# A nanobody against a type I restriction-modification specificity protein

The starting design is a 115-residue nanobody set against a type I restriction modification DNA specificity domain-containing protein from Bacillota.

Target sequence: MKMIKLCDLASYINGYAFKPEDRGDVGLPIIRIQDLTGNAHDLGFYNGEYPPKIEINNGDVLISWSASLGVYVWNRGKALLNQHIFKVVFDKEHIDKNYFVYALMCKLSEMKTKNSWCNYETYYKKRL

Starting nanobody: QVQLQESGGGLVQAGGSLRLSCAVSGITYPLEFMYWYRQAPGKQRELVAIINIAGLAMYADSAKGRFTISRDNTKNTVYLQMDNLKPEDTAVYYCNAADDDVNYWGQGTQVTVSS

Modelled complex:
Amino acid sequence: MKMIKLCDLASYINGYAFKPEDRGDVGLPIIRIQDLTGNAHDLGFYNGEYPPKIEINNGDVLISWSASLGVYVWNRGKALLNQHIFKVVFDKEHIDKNYFVYALMCKLSEMKTKNSWCNYETYYKKRL
Amino acid sequence: QVQLQESGGGLVQAGGSLRLSCAVSGITYPLEFMYWYRQAPGKQRELVAIINIAGLAMYADSAKGRFTISRDNTKNTVYLQMDNLKPEDTAVYYCNAADDDVNYWGQGTQVTVSS
């Protein structure tokens, strides 16, 4: 077990900067922070070209970059990630996803101050 | 109407520094998210940094350790301090201010790093 910076632990893919006119009635759902918090009444859809990296699927870990900072495990099918939400990609260190989510949730209040993501560290645990 | 005005771009030698600024006018309140993006010729626009209204920042891997994003909510202004500049940092840098529903872009400022 060792201390490791969050930015060295995984990659964090920001969502796409959709324009208001990109939100229509056909295609894949666009997921905004309000759609994660349950405050939205209507879902927008997109039927155009997009970078594959902004695609999310069940089990993906998402971080909303709002001042209230949130961490989520996605479970509502294939969708497209809007700007301000990061998809966590576990391509650097082998870490248990559930441990990562738990460890991050315990640190959320510390992470809401003037600081950089790379300044936060956690104990590294091997995925089992 | 909301307008974003970038400044501070220019020509600099490799290893040098530049400080970009972006002032938001047409609204009296700070937006939740402020970004710097960049686009080099023939490449896709890419994220450089994000800062939220509480001041928490994240950086693209290419920028971390060299660039610092900051914001002044009372001036409705975002900054990008760029140190140890490299020729591959040459791009048009775009300011972006946004909430979950709205998205505003600046016209961009050219940064050119000579070797």

All structures and outcomes here are computed from models of the interface, not measured. Numbering is sequential along each chain and follows no antibody scheme.

The nanobody's CDR2 gathers around target Trp65 and pairs with the backbone of target Asn115 and Trp117. CDR1 covers target His84, while CDR3 reaches target Arg32, Gln34 and Gln83. Each variant is built on the current lead, the best design so far.

## Tyr35Leu/Asp101Tyr

Binder Tyr35 lies against target Gln83 and hydrogen-bonds to His84, while binder Asp101 forms a salt bridge with target Arg32 and a hydrogen bond with Gln34. Introducing Tyr35Leu/Asp101Tyr lowers predicted affinity. The leucine only grazes target Asn14 and Gln83, and the new tyrosine rests on Gln34. Lost polar bonds at either site could be responsible.

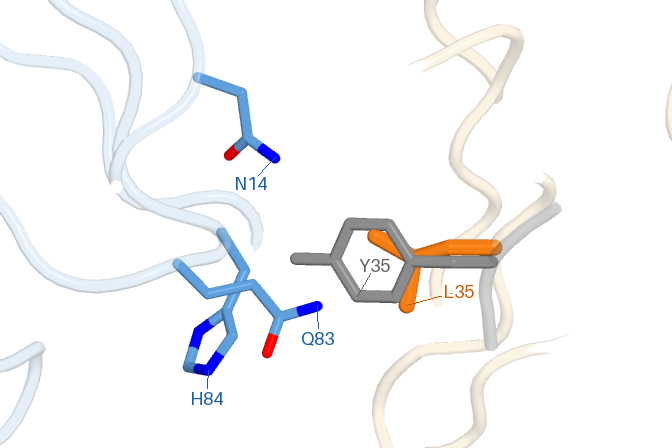
Tyr35Leu beside target Asn14, Gln83 and His84, with the old side chain gray, the new one orange and target residues blue. Here and below, any dashes link polar atoms that lie close in one sampled model; the text goes by what most predictions agree on, which may be fewer bonds.

## Asn52Thr/Met58Arg

Binder Asn52 hydrogen-bonds to the backbone of target Trp65 and Ser66, and binder Met58 nestles among target Tyr12, Trp65, Phe86 and Trp117. Of the current lead and this variant, the lead is predicted to bind far better. The variant cannot be placed reliably. A charge in an aromatic pocket may be costly, as may disturbing the asparagine's bonds.

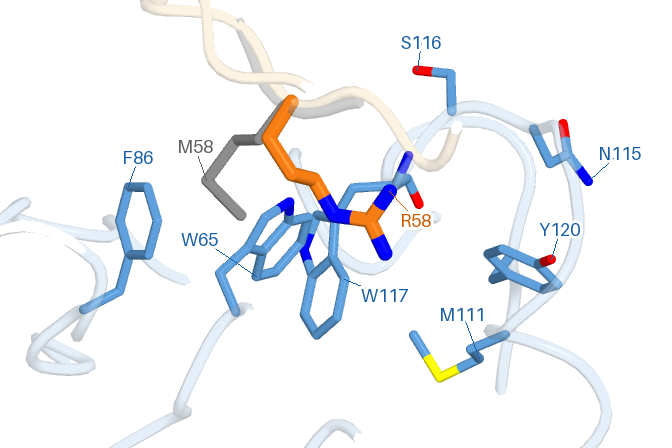
Met58Arg laid onto the earlier pose, near target Trp65, Phe86 and Trp117.

## Ile50Val

Binder Ile50 sits against target Trp65 and Phe86. The computed effect of Ile50Val on binding is favorable, and this variant becomes the current lead. Valine touches the same two rings with one carbon fewer, so the contacts do not explain the gain.

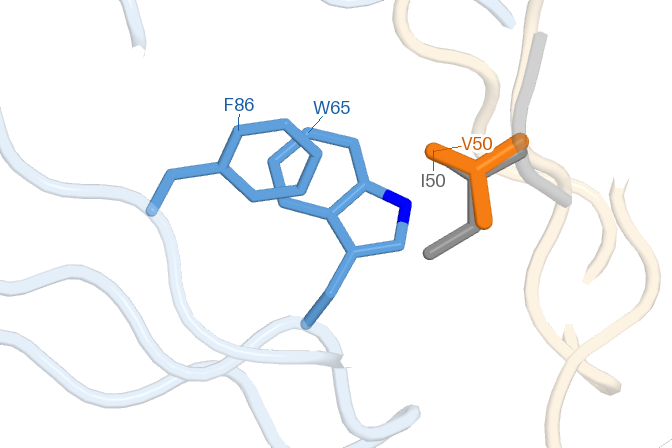
Ile50Val beside target Trp65 and Phe86.

## Val50Lys/Ala57Arg/Ala98Tyr

In the binder, Val50 meets those rings, Ala57 pairs with the backbone of target Asn115 and Trp117, and Ala98 skims target Gln83 and His84. With all three mutated, severe impairment of binding is predicted. No dependable binding mode emerges. Burying lysine or crowding in larger side chains could be the cause.

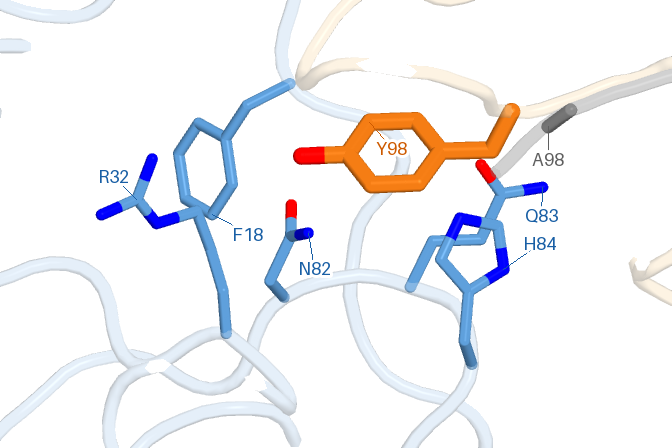
Ala98Tyr laid onto the earlier pose, near target Asn82, Gln83 and His84.

## Asn52Gly/Ile53Leu/Asn103Asp

On the nanobody, Asn52 holds the target backbone, Ile53 brushes target Ala67, and Asn103 hydrogen-bonds to target Gln83. The predicted outcome for this variant is a large loss of affinity, with its placement uncertain. Glycine has no side chain to supply the asparagine's bonds, though the other mutations may contribute.

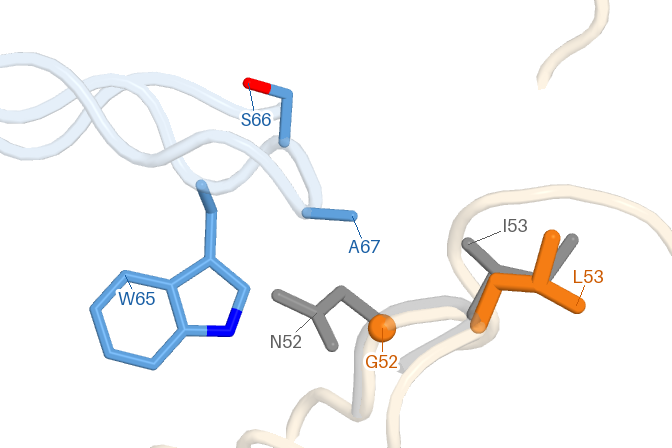
Asn52Gly/Ile53Leu laid onto the earlier pose, beside target Trp65, Ser66 and Ala67.

## Phe33Asn/Asn52Asp/Ala54Ile

Binder Phe33 contacts target Ile33, Trp65, Ser66 and His84. Nearby, binder Asn52 bonds to the target backbone and binder Ala54 meets target Ala67. Introducing these mutations sharply lowers predicted affinity and leaves no convincing complex. Removing a well-packed ring and replacing a hydrogen-bond donor with a carboxylate are both plausible causes.

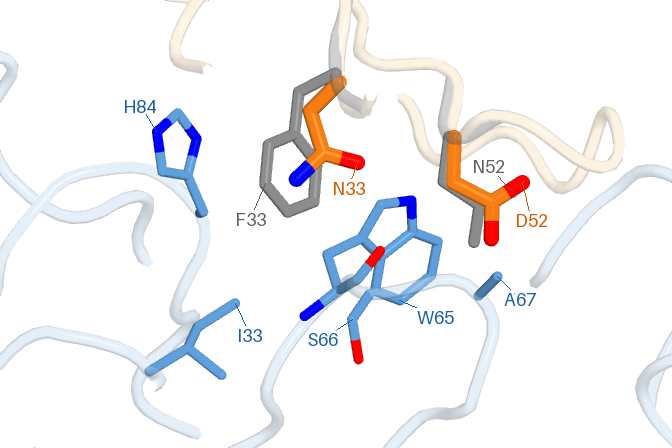
Phe33Asn/Asn52Asp laid onto the earlier pose, near target Ile33, Trp65, Ser66 and His84.

## Tyr35Ile/Asp99Ser

Binder Tyr35 and the backbone of binder Asp99 both hydrogen-bond to target His84. Between this variant and the current lead, the model strongly prefers the lead. Isoleucine touches the histidine without bonding to it, and serine makes no lasting contact. Nonpolar contact alone seems a poor substitute here.

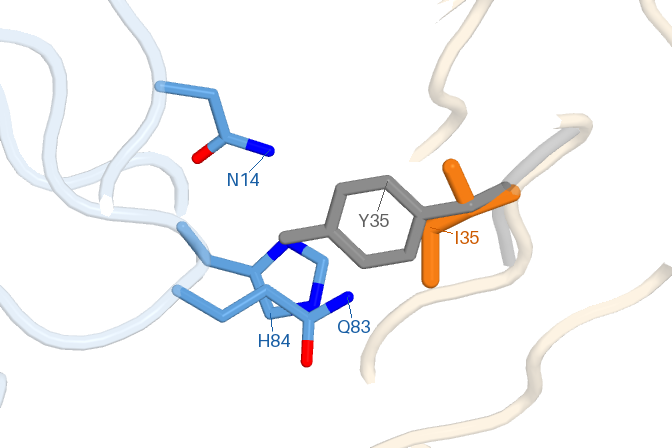
Tyr35Ile beside target Asn14, Gln83 and His84.

## Asn96Asp/Asp101Arg/Asn103Leu

Binder Asn96 and Asn103 hydrogen-bond to target Gln83, while binder Asp101 pairs with target Arg32. The computed effect of these mutations is highly unfavorable, and the variant's position is unresolved. Arginine would face another positive charge and leucine's side chain cannot hydrogen-bond, so this polar network probably suffers.

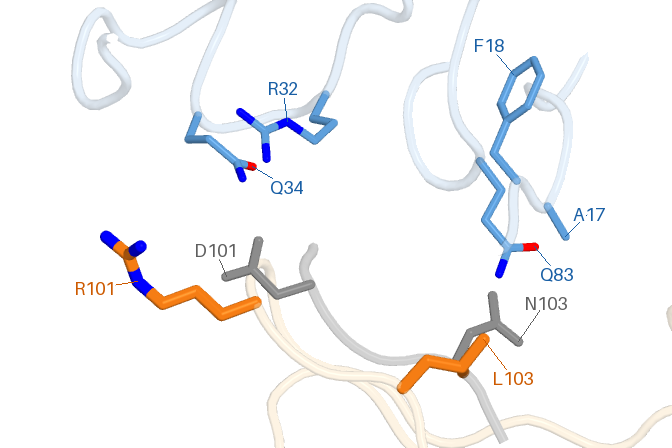
Asp101Arg/Asn103Leu with target Arg32, Gln34 and Gln83.

## Val50Leu/Leu56Phe/Asn103Ser

In the binder, Val50 touches target Trp65 and Phe86, Leu56 lies among target Trp65, Leu69, Asn115 and Ser116, and Asn103 bonds to target Gln83. Mutating the three impairs modelled binding. The new leucine keeps valine's partners, phenylalanine adds target Met111, Trp117 and Tyr120, and serine loses the hydrogen bond. The extra contact may not repay crowding or the missing bond.

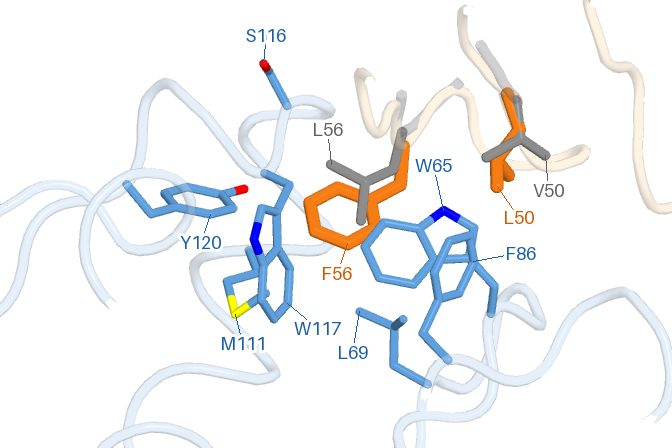
Val50Leu/Leu56Phe among target Trp65, Leu69, Phe86, Trp117 and Tyr120.

## Tyr35Leu/Asn52Ile/Asn103Tyr

Binder Tyr35, Asn52 and Asn103 hydrogen-bond to target His84, the Trp65 and Ser66 backbone, and Gln83, respectively. The prediction for this variant is a large loss of affinity, with no trustworthy docking. Placing hydrocarbon side chains at two polar sites is a likely contributor.

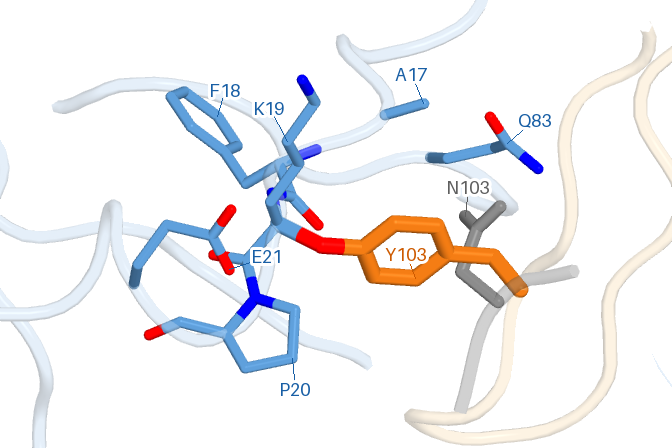
Asn103Tyr near target Ala17, Phe18, Pro20 and Gln83.

## Gly55Arg/Ala57Pro/Asn103Asp

In the current lead, Gly55 grazes target Asn115, Ala57 pairs with the target backbone, and Asn103 bonds to target Gln83. Introducing these mutations greatly lowers expected affinity. Arginine gains no contact, aspartate loses the bond, and proline rests on target Ser116 without backbone pairing. Binder Asp100 also loses contacts. Proline lacks an amide hydrogen, which probably helps break the pairing.

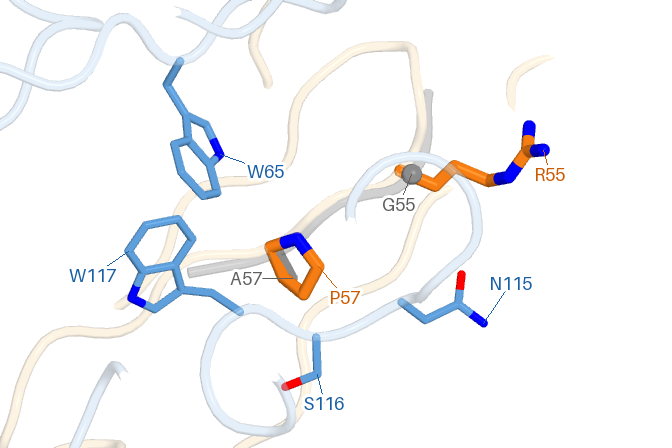
Gly55Arg/Ala57Pro beside target Asn115, Ser116 and Trp117.

## Gly55Glu/Val102Asp

Binder Gly55 only skims target Asn115, and binder Val102 has no consistent partner. Of this variant and the current lead, the better predicted binder is the variant, so both mutations are carried forward.

The glutamate lies against target Lys114 and makes backbone hydrogen bonds with it and Asn115, while the aspartate grazes target Pro20. Binder Asp101 gains a bond to target Arg23, and binder Asn103 trades target Gln83 for the Phe18 backbone. Acidic residues may suit these basic surroundings, but neither forms a salt bridge, and neither can be credited alone.

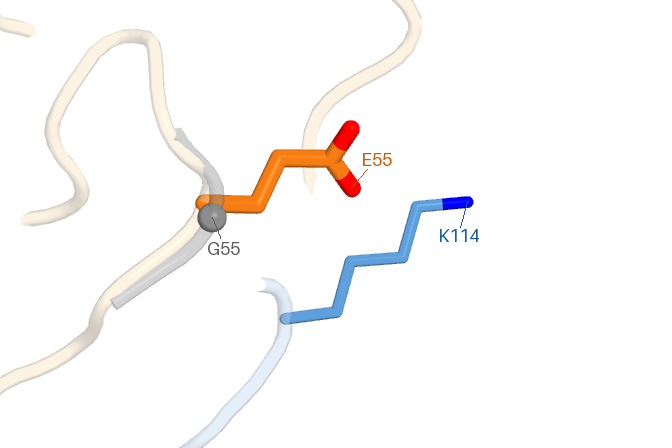
Gly55Glu beside target Lys114.

## Tyr35Phe

Binder Tyr35 now hydrogen-bonds to target His84 and the backbone of target Gln83. The computed effect of Tyr35Phe is strongly unfavorable, and no reliable arrangement is found. Only the hydroxyl is removed, which suggests that its bonds anchor this region.

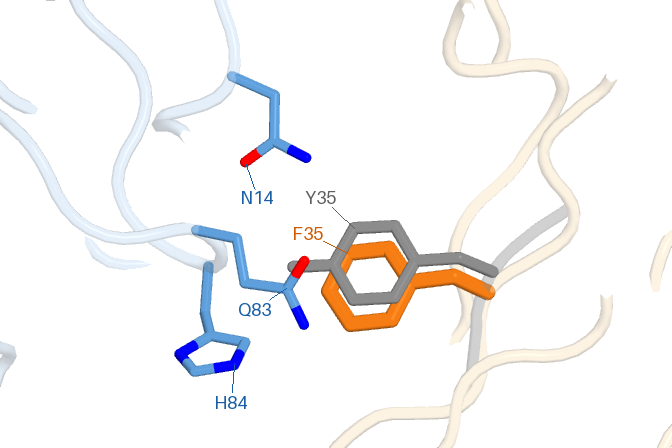
Tyr35Phe beside target Asn14, Gln83 and His84.

## Ile53Ser/Ala57Ile/Ala98Ser

In the binder, Ile53 brushes target Ala67, Ala57 pairs with the backbone of target Asn115 and Trp117, and Ala98 skims target Gln83 and His84. With these mutations, predicted binding is enhanced, and the variant becomes the current lead.

Both serines remain in light contact. Isoleucine keeps the backbone pairing and takes over contact with target Ser116 from binder Leu56, while CDR3 gains contacts with target Ala17, Pro20 and Asn82. These adjustments may explain the gain, though no single mutation is isolated.

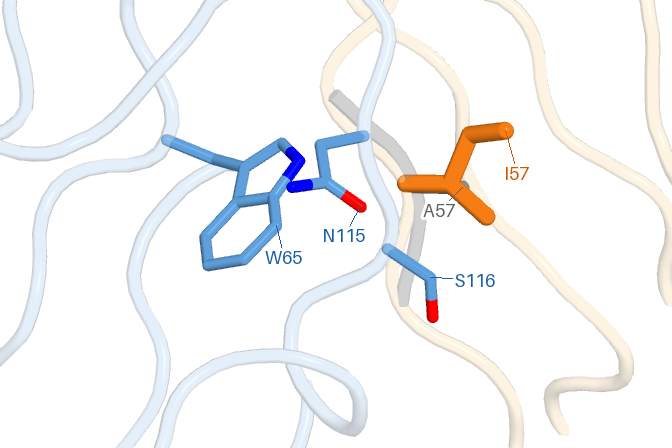
Ala57Ile beside target Trp65, Asn115 and Ser116.

## Tyr35Phe/Leu56Tyr/Tyr59Ile

On the nanobody, Tyr35 bonds to target Gln83 and His84, Leu56 contacts target Trp65 and Leu69, and Tyr59 grazes target Ser116. The predicted outcome is a large loss of affinity. Phenylalanine keeps the packing without the hydrogen bonds, and isoleucine has no stable contact. The new tyrosine reaches target Lys112 and Thr113 but loses leucine's backbone bond to Trp65. The missing hydroxyl at binder position 35 is again a likely cause.

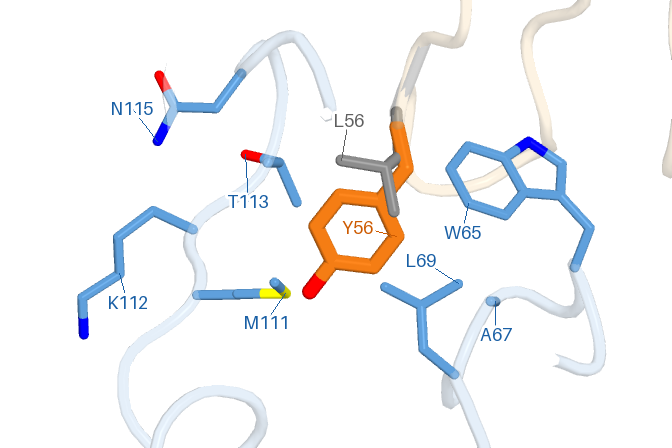
Leu56Tyr among target Trp65, Leu69, Lys112 and Thr113.

## What this target wants from a binder

The best design carries Ile50Val/Ile53Ser/Gly55Glu/Ala57Ile/Ala98Ser/Val102Asp. It is predicted to bind far better than the start, with a confidently modelled interface.

Final sequence: QVQLQESGGGLVQAGGSLRLSCAVSGITYPLEFMYWYRQAPGKQRELVAVINSAELIMYADSAKGRFTISRDNTKNTVYLQMDNLKPEDTAVYYCNASDDDDNYWGQGTQVTVSS

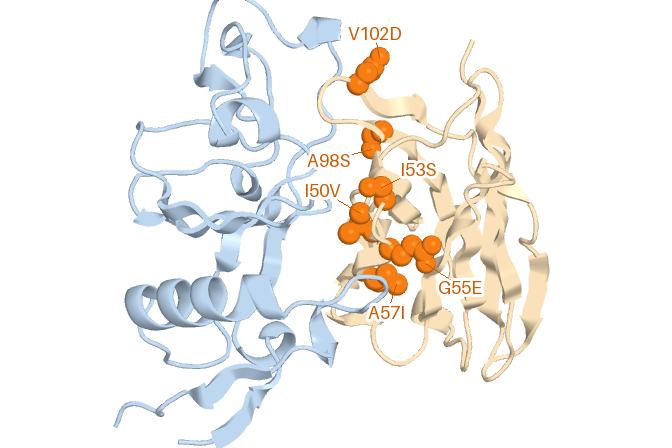
The final complex, with the target pale blue, the binder pale orange and side chains that differ from the start as orange spheres.

The predictions favor tyrosine at binder position 35, where its hydroxyl can reach target Gln83 and His84. Around target Trp65 and Phe86, they favor the nonpolar surface of binder Phe33, Val50, Leu56 and Met58, with binder Asn52 bonding to the target backbone. Only positions 35 and 50 are tested singly, so the other preferences are less certain.

Along target residues 114 to 117, the favored binder pairs backbone to backbone and carries Glu55 and Ile57. Its CDR3 stays polar, with Asp100 and Asp101 facing target Arg32 and Gln34, Asp102 beside target Pro20, and Asn96 and Asn103 supplying hydrogen bonds.

The predictions disfavor variants that put positive charge into the aromatic patch or opposite target Arg32, proline at binder position 57, or aromatic bulk at 56. They also disfavor giving up the anchoring hydrogen bonds, even when more surface comes into contact.